Shaping a minibinder against an SseB C-terminal domain

A phenylalanine in a loop of the target sat among side chains from the first two helices of an 82-residue minibinder. That target was the SseB protein C-terminal domain-containing protein from Gammaproteobacteria. Nothing was measured in a laboratory: all structures were computed, and each effect was judged from the predicted interface.

Target sequence: MNDVQLLLSAQRAMLFNISPKFRMISIDVDRAGVLQVLVIISSEVDEEEKDLMYSFAGEIEGDYSEILSTNVEFLVNCDDINLIPRLPKIVFSLYQ

Starting binder sequence: QKISETRLRRILKKHGGSKEEIKEYIMRQYGELFLSTKNPEDSASNVLVEELGPEEILEYYEEQIEEILEAIEEEEEEEEEQ

Modelled complex:
């Protein structure tokens, strides 16, 4: 898979999987074949909101055999979007 | 490239309506996600516009929506057969 394919898969996977608490979602597929997902949140998420991102990651994993597993991390951070940590590929951002 | 069964059922329960109404609803959701990811400049929406252009992106969205609609029709047929 290439970067364009990955980004298109991520956009589809975000359909109906976004909580109002999500400020930014960024991803990377590492050398071990792990899809890393970093979700920046405005406040702590409940189990349903976590399940949204587990579903998101699972849909991307299902598109590409190169992805062997997923890891989803949530980080509460309300700083300016340009100052917060991110993975190489930003797929969602509230910052307009 | 198939949307999960759980998401299909949520779409059907929340939106309802005809096939055309569901298509319009999904396309609107894509548009909102696209606009939300235009910043920063290295975000997914900007990369995709640079690499594919807006017409190819819309063709991709239309293909994905057709796959969702076909999956919905398959679910309806299976339920009728019981």
């Amino acid at each position: 898979m290439n970067d364009v394919q990955l980004l298109l898969s991520a956009q589809r996977a975000m359909l109906f999987n976004i909580s109002p608490k999500f400020r930014m979602i960024s991803i990377d597929v590492d050398r071990a074949g792990v899809l890393q997902v970093l979700v920046i949140i405005s406040s702590e998420v409940d189990e349903e909101e976590k399940d949204l991102m587990y579903s998101f990651a699972g849909e991307i994993e299902g598109d590409y055999s190169e992805i062997l597993s997923t890891n989803v991390e949530f980080l509460v951070n309300c700083d300016d979007i340009n100052l917060i940590p991110r993975l190489p590929k930003i797929v969602f951002s509230l910052y307009q | 490239q198939k949307i999960s069964e759980t998401r299909l059922r949520r779409i059907l329960k929340k939106h309802g309506g005809s096939k055309e109404e569901i298509k319009e609803y999904i396309m609107r959701q894509y548009g909102e996600l696209f606009l939300s990811t235009k910043n920063p400049e290295d975000s997914a929406s900007n990369v995709l516009v640079e690499e594919l252009g807006p017409e190819e992106i819309l063709e991709y969205y239309e293909e994905q929506i057709e796959e969702i609609l076909e999956a919905i029709e398959e679910e309806e047929e299976e339920e009728e057969e019981q």

The phenylalanine was target F16. The site also included the helix carrying V4, L7, L8, Q11 and R12, the acidic E59, and the strand from I90 to S93. Each candidate carried substitutions in the binder and was compared with the current lead, initially the starting design.

1. A44M ranked far worse. Binder A44, in helix 3, had nestled against target L7 and V91 while its backbone hydrogen-bonded to that of I90. With methionine, the complex could not be modelled reliably. A backbone bond holds two chains close together, which probably left little room for a long side chain.

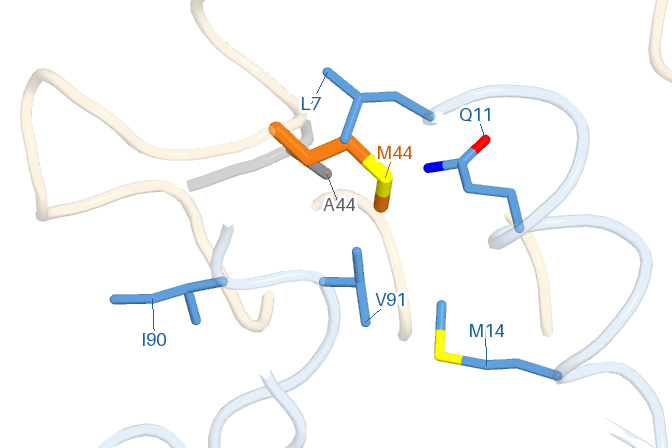
A44M is shown with target L7, Q11, M14, I90 and V91, the old side chain in gray, the new in orange and target residues in blue. Dashes in these pictures mark polar contacts in a single prediction; only those that persist from model to model count as bonds in the text.

2. D42E was predicted to be deleterious. The binder's loop aspartate had formed a salt bridge with target R86, and the glutamate version gave no dependable model of the complex. Since the charge was preserved, side-chain length or the shape of the loop may have mattered, though the contacts could not settle this.

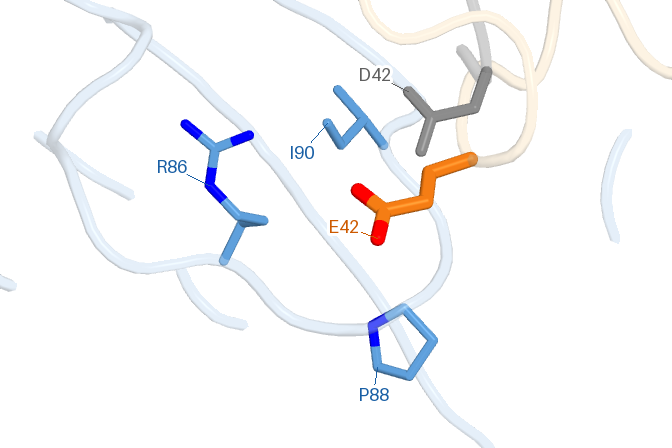
D42E is shown with target R86, P88 and I90.

3. With I11F, the ranking fell far below the lead's. Binder I11, in helix 1, had rested against target F16, and the variant's placement was uncertain. Aromatic rings often pair well, but binder Y25, I26 and Q29 already surrounded F16, so an extra ring may have crowded it.

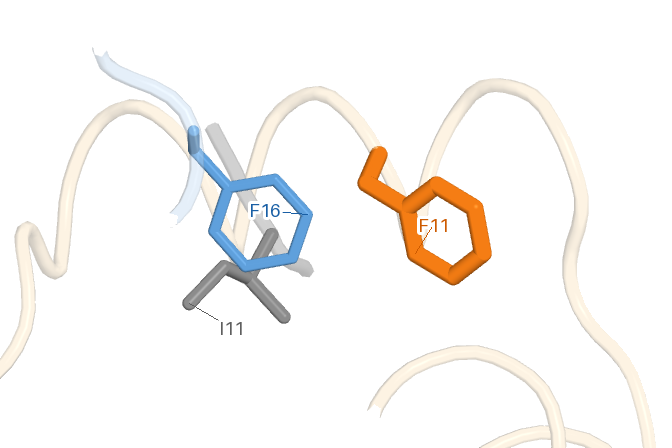
I11F is shown beside target F16.

4. K2H+I3V+R7K ranked better and became the current lead. In helix 1, binder K7 kept the arginine's salt bridge to target E59, its hydrogen bonds to the R12 and L15 backbones and its contact with L15. It lost the bond to A13 in this model but reached F16. In the opening loop, binder K2 had only grazed target R12, whereas H2 lay against G62 and hydrogen-bonded to its backbone; position 3 remained marginal. Lysine's positive tip plausibly suited the acid and backbone carbonyls, but no substitution could be credited alone.

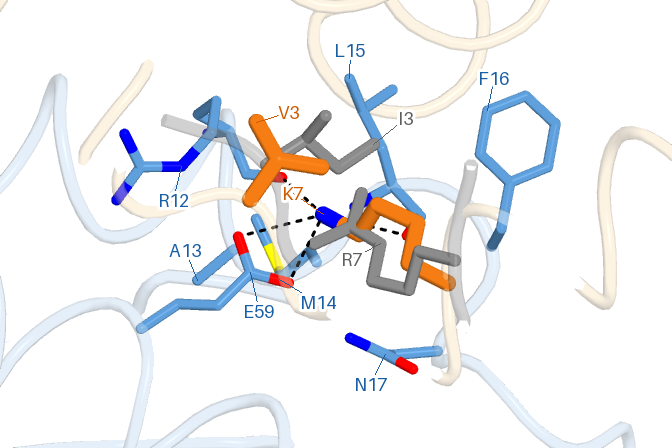
R7K and I3V are shown with target R12 through N17 and E59.

5. S4N+Q29V+P40M ranked worse. Binder position 4 exchanged a hydrogen bond to target E59 for one to S55, and position 29, in helix 2, shifted from F16 to L15. In the binder loop, M40 reached beyond proline's partner, target I90, to M24, I81 and S93. Binder S36 gained a bond to the target S93 backbone, while D42 and Q64 lost their polar links to target R86 and R12. The methionine's wider reach may not have offset the changes around E59 and F16.

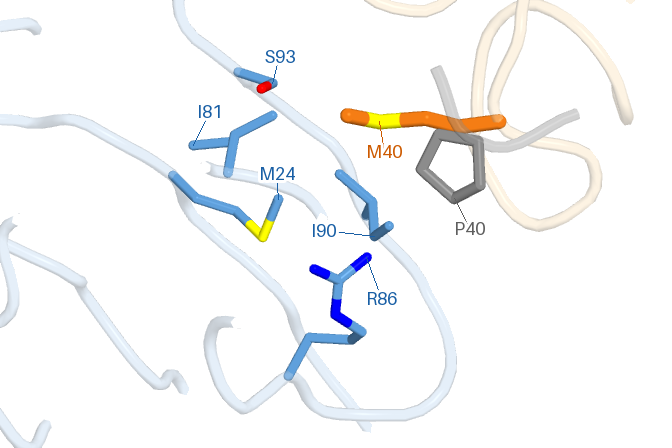
P40M is shown with target M24, I81, R86, I90 and S93.

6. The prediction for L33F+A44V+L52I was deleterious. In helix 2, binder L33 had bridged target M14, L15 and F92, whereas F33 touched Q11 and L15. Binder V44 and I52 made no lasting contact, giving up the backbone bond to target I90 and the packing around V4, L7, L8 and V91. Binder P40 left the strand too, and L48 and Q64 lost links to target Q11 and R12. Added bulk at 33 or 44 may have pried the binder away.

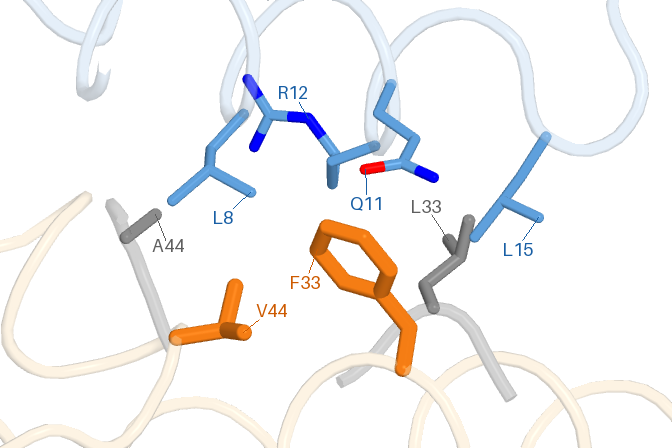
L33F and A44V are shown with target L8, Q11, R12 and L15, with the old binder laid onto the new pose.

7. I11P+L33Q+D42Q also ranked worse. Binder P11 still met target F16, although proline tends to disturb helices. Binder Q33 kept target M14 and hydrogen-bonded to the Q11 backbone but lost L15 and F92, while the uncharged Q42 gave up the R86 salt bridge and merely brushed P88. Smaller gains and losses occurred around target Q11, R12 and L15. A polar amide in a hydrophobic patch was one plausible cost among several.

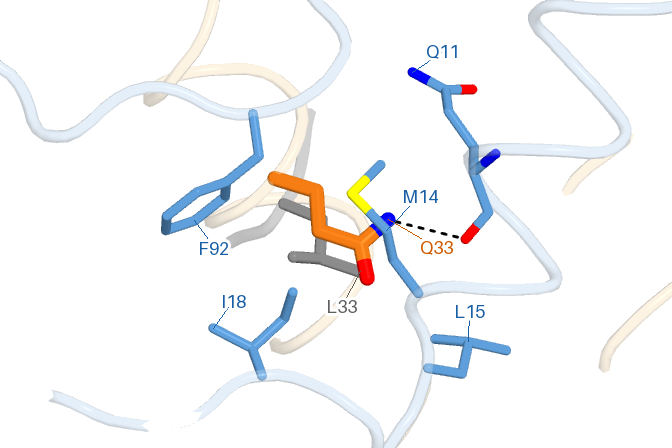
L33Q is shown with target Q11, M14, L15, I18 and F92.

8. Q64R was predicted to be strongly deleterious. In helix 4, binder Q64 had both touched and hydrogen-bonded to target R12, and arginine retained only the touch. Binder Y30 lost its own contact with R12, though S45 gained a bond to target Q11. Repulsion between two positive side chains may have unsettled this area.

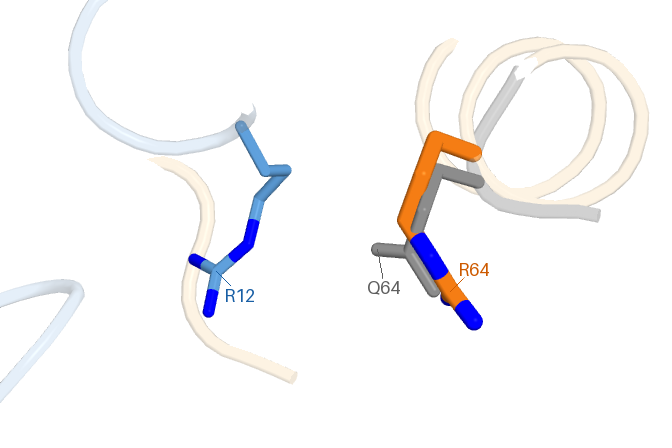
Q64R is shown beside target R12.

9. Q64Y ranked worse than the lead. The tyrosine lay against target R12 and L15 and hydrogen-bonded to E59 instead of R12. Meanwhile, binder L33 lost target L15 and binder S36 lost F92. The ring seemed to gain contacts at the expense of helix 2, suggesting that size mattered here as well as charge.

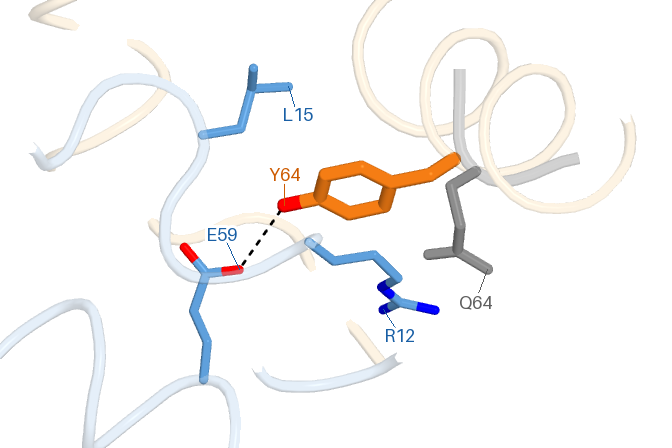
Q64Y is shown with target R12, L15 and E59.

10. V3I+R10Q+N39K ranked far worse. Binder V3 had been peripheral, R10 in helix 1 had hydrogen-bonded to target N17, and the loop residue N39 had touched target Y95. No trustworthy arrangement emerged for the variant. Isoleucine merely restored the starting residue at position 3, making the shorter, neutral Q10 or the charged K39 likelier causes.

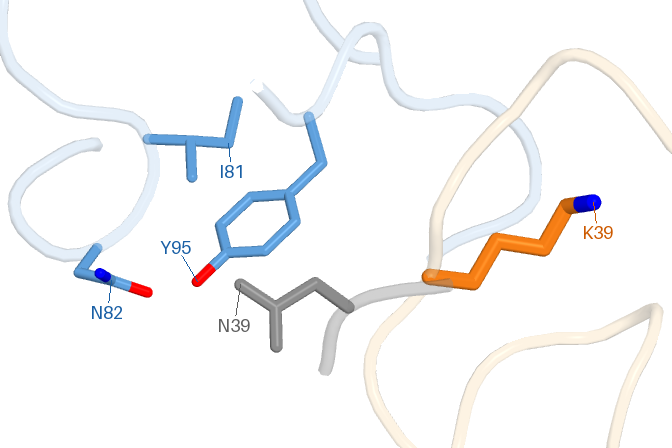
N39K is shown with target I81, N82 and Y95.

11. For Y30D+N39R+L48V, the predicted effect was strongly deleterious. Binder Y30 had covered target Q11, R12 and L15, N39 had met Y95, and L48 in helix 3 had spanned V4, L7, L8 and Q11. The variant could not be placed with confidence. Shrinking both Y30 and L48 probably stripped away hydrophobic surface, although a positive charge at 39 was again a possible contributor.

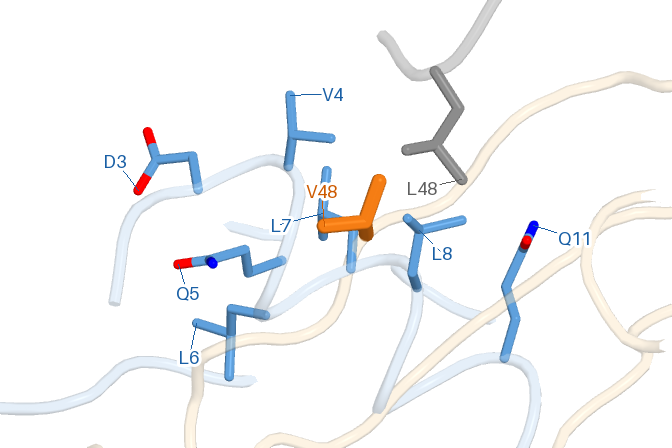
L48V is shown with target D3 through L8 and Q11, with the variant laid onto the earlier design's pose.

12. I11L+E51D+L52I ranked far below the lead. Binder I11 had touched target F16, while E51 and L52 in helix 3 had met target V4, with L52 also reaching L8. The resulting model was too uncertain to interpret. Each substitution preserved chemical character, so shape or helix stability may have mattered: aspartate and isoleucine favor helices less than the residues they replaced.

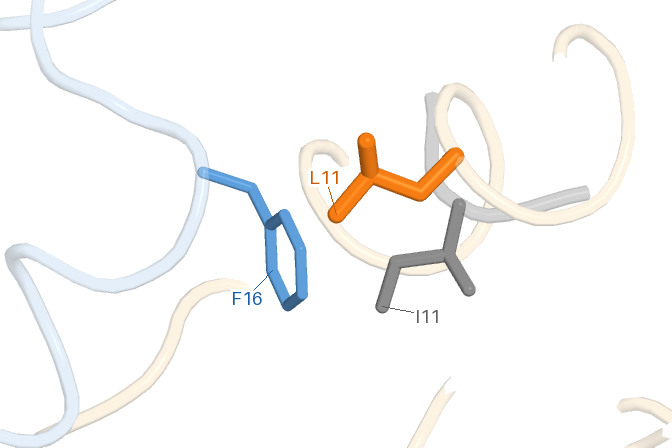
I11L is shown beside target F16, with the variant laid onto the earlier design's pose.

13. Y61S was predicted to be highly deleterious. Binder Y61, in helix 4, had hydrogen-bonded to target Q11, and the serine variant yielded no reliable complex. Serine also has a hydroxyl but was probably too short to deliver it, and losing the ring may have loosened the binder's own fold.

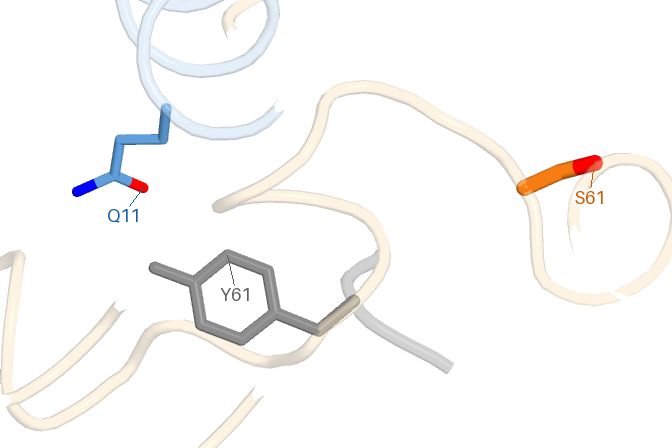
Y61S is shown beside target Q11, with the variant laid onto the earlier design's pose.

14. P40I was predicted to be beneficial and was carried forward into the current lead. Like proline, binder I40 rested against target I90. Binder T37 now joined it there, S36 hydrogen-bonded to the target S93 backbone, and Y61 took over from L48 in contacting target Q11. The binder's D42 salt bridge and Q64 hydrogen bond both disappeared, so neither was indispensable. Removing proline's constraint may have let the loop settle along the strand; methionine had also brought the S36 bond, but alongside other substitutions.

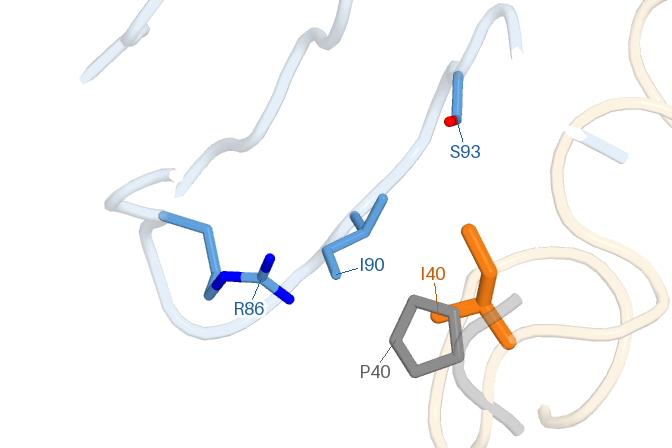
P40I is shown with target R86, I90 and S93.

15. K19R+T37V+E67R was predicted to be neutral, so the lead was retained. Binder positions 19 and 67 had no persistent target contact before or after. At position 37 in helix 2, valine kept target V91 and F92 and traded I90 for S93. Its close resemblance to threonine in shape probably explained the tolerance.

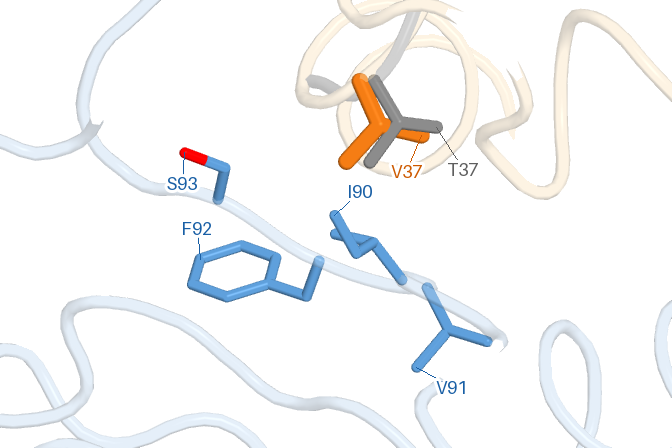
T37V is shown with target I90, V91, F92 and S93.

16. A44S+E51D+Y60R ranked far worse. Binder A44 had fitted against target L7 and V91, E51 against V4, and Y60 in helix 4 against L8. The variant's position on the target was unresolved. A hydroxyl at 44 and a charge at 60 would both face hydrocarbon surfaces, a likely mismatch, though the shorter acid at 51 could have contributed.

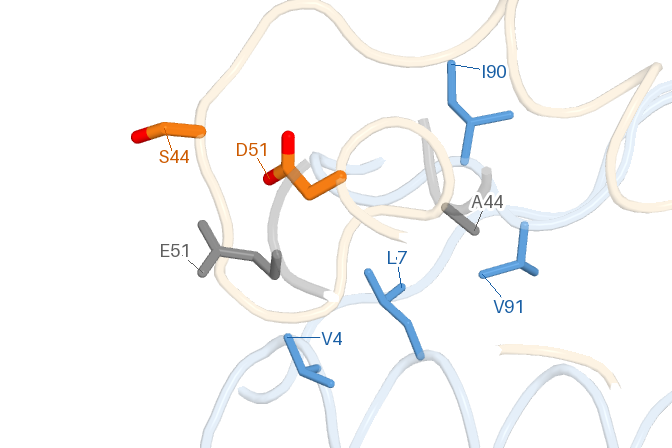
A44S and E51D are shown with target V4, L7, I90 and V91, with the variant laid onto the earlier design's pose.

17. L48M ranked worse. Binder M48 kept target L7 and L8 but exchanged V4 for Q11, while binder Y60 gained a hydrogen bond to the L8 backbone. Branched leucine may have filled this hydrophobic patch better than the slender, flexible methionine.

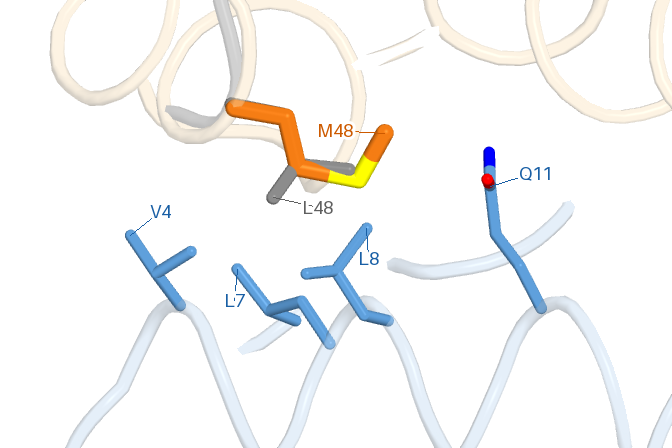
L48M is shown with target V4, L7, L8 and Q11.

The best design overall was candidate 14, carrying K2H+I3V+R7K+P40I. It ranked far better than the start and had a confidently predicted interface, although whether it really binds remained unknown.

Final binder sequence: QHVSETKLRRILKKHGGSKEEIKEYIMRQYGELFLSTKNIEDSASNVLVEELGPEEILEYYEEQIEEILEAIEEEEEEEEEQ

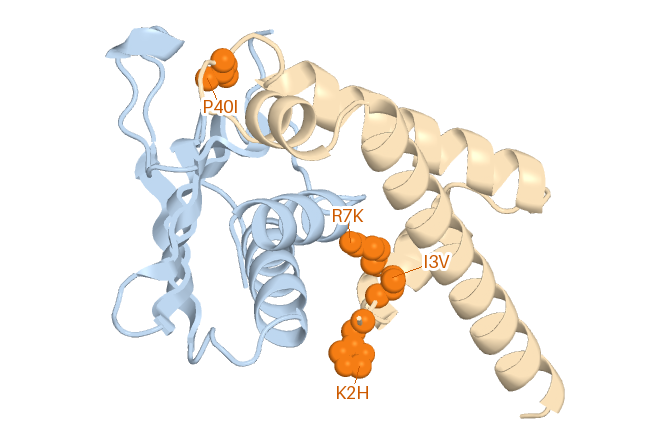
The whole final complex is shown with the target in pale blue, the binder in pale orange and side chains that differ from the start as orange spheres.

The predictions favored closely fitted hydrophobic contacts supported by backbone hydrogen bonds. Around target F16, the binder used I11, Y25, I26 and Q29, with Y30 and L33 covering neighboring L15. Along the target strand, the preferred arrangement was a small alanine at 44, isoleucine at 40, serine at 36 and threonine or valine at 37. Target V4, L7 and L8 were best served by leucine at 48, flanked by binder V47, E51, L52 and Y60.

The favored polar groups were a positive side chain at binder position 7 for target E59 and nearby backbone carbonyls, arginine at 10 for N17, and tyrosine at 61 for Q11. Single substitutions argued against bulk at 11, 44 or 64, a positive charge facing target R12, a longer acid at 42, methionine at 48 and a short side chain at 61. Combined substitutions suggested, less firmly, avoiding polar or charged replacements at 30, 33, 44 and 60, where the binder faced hydrophobic parts of the target.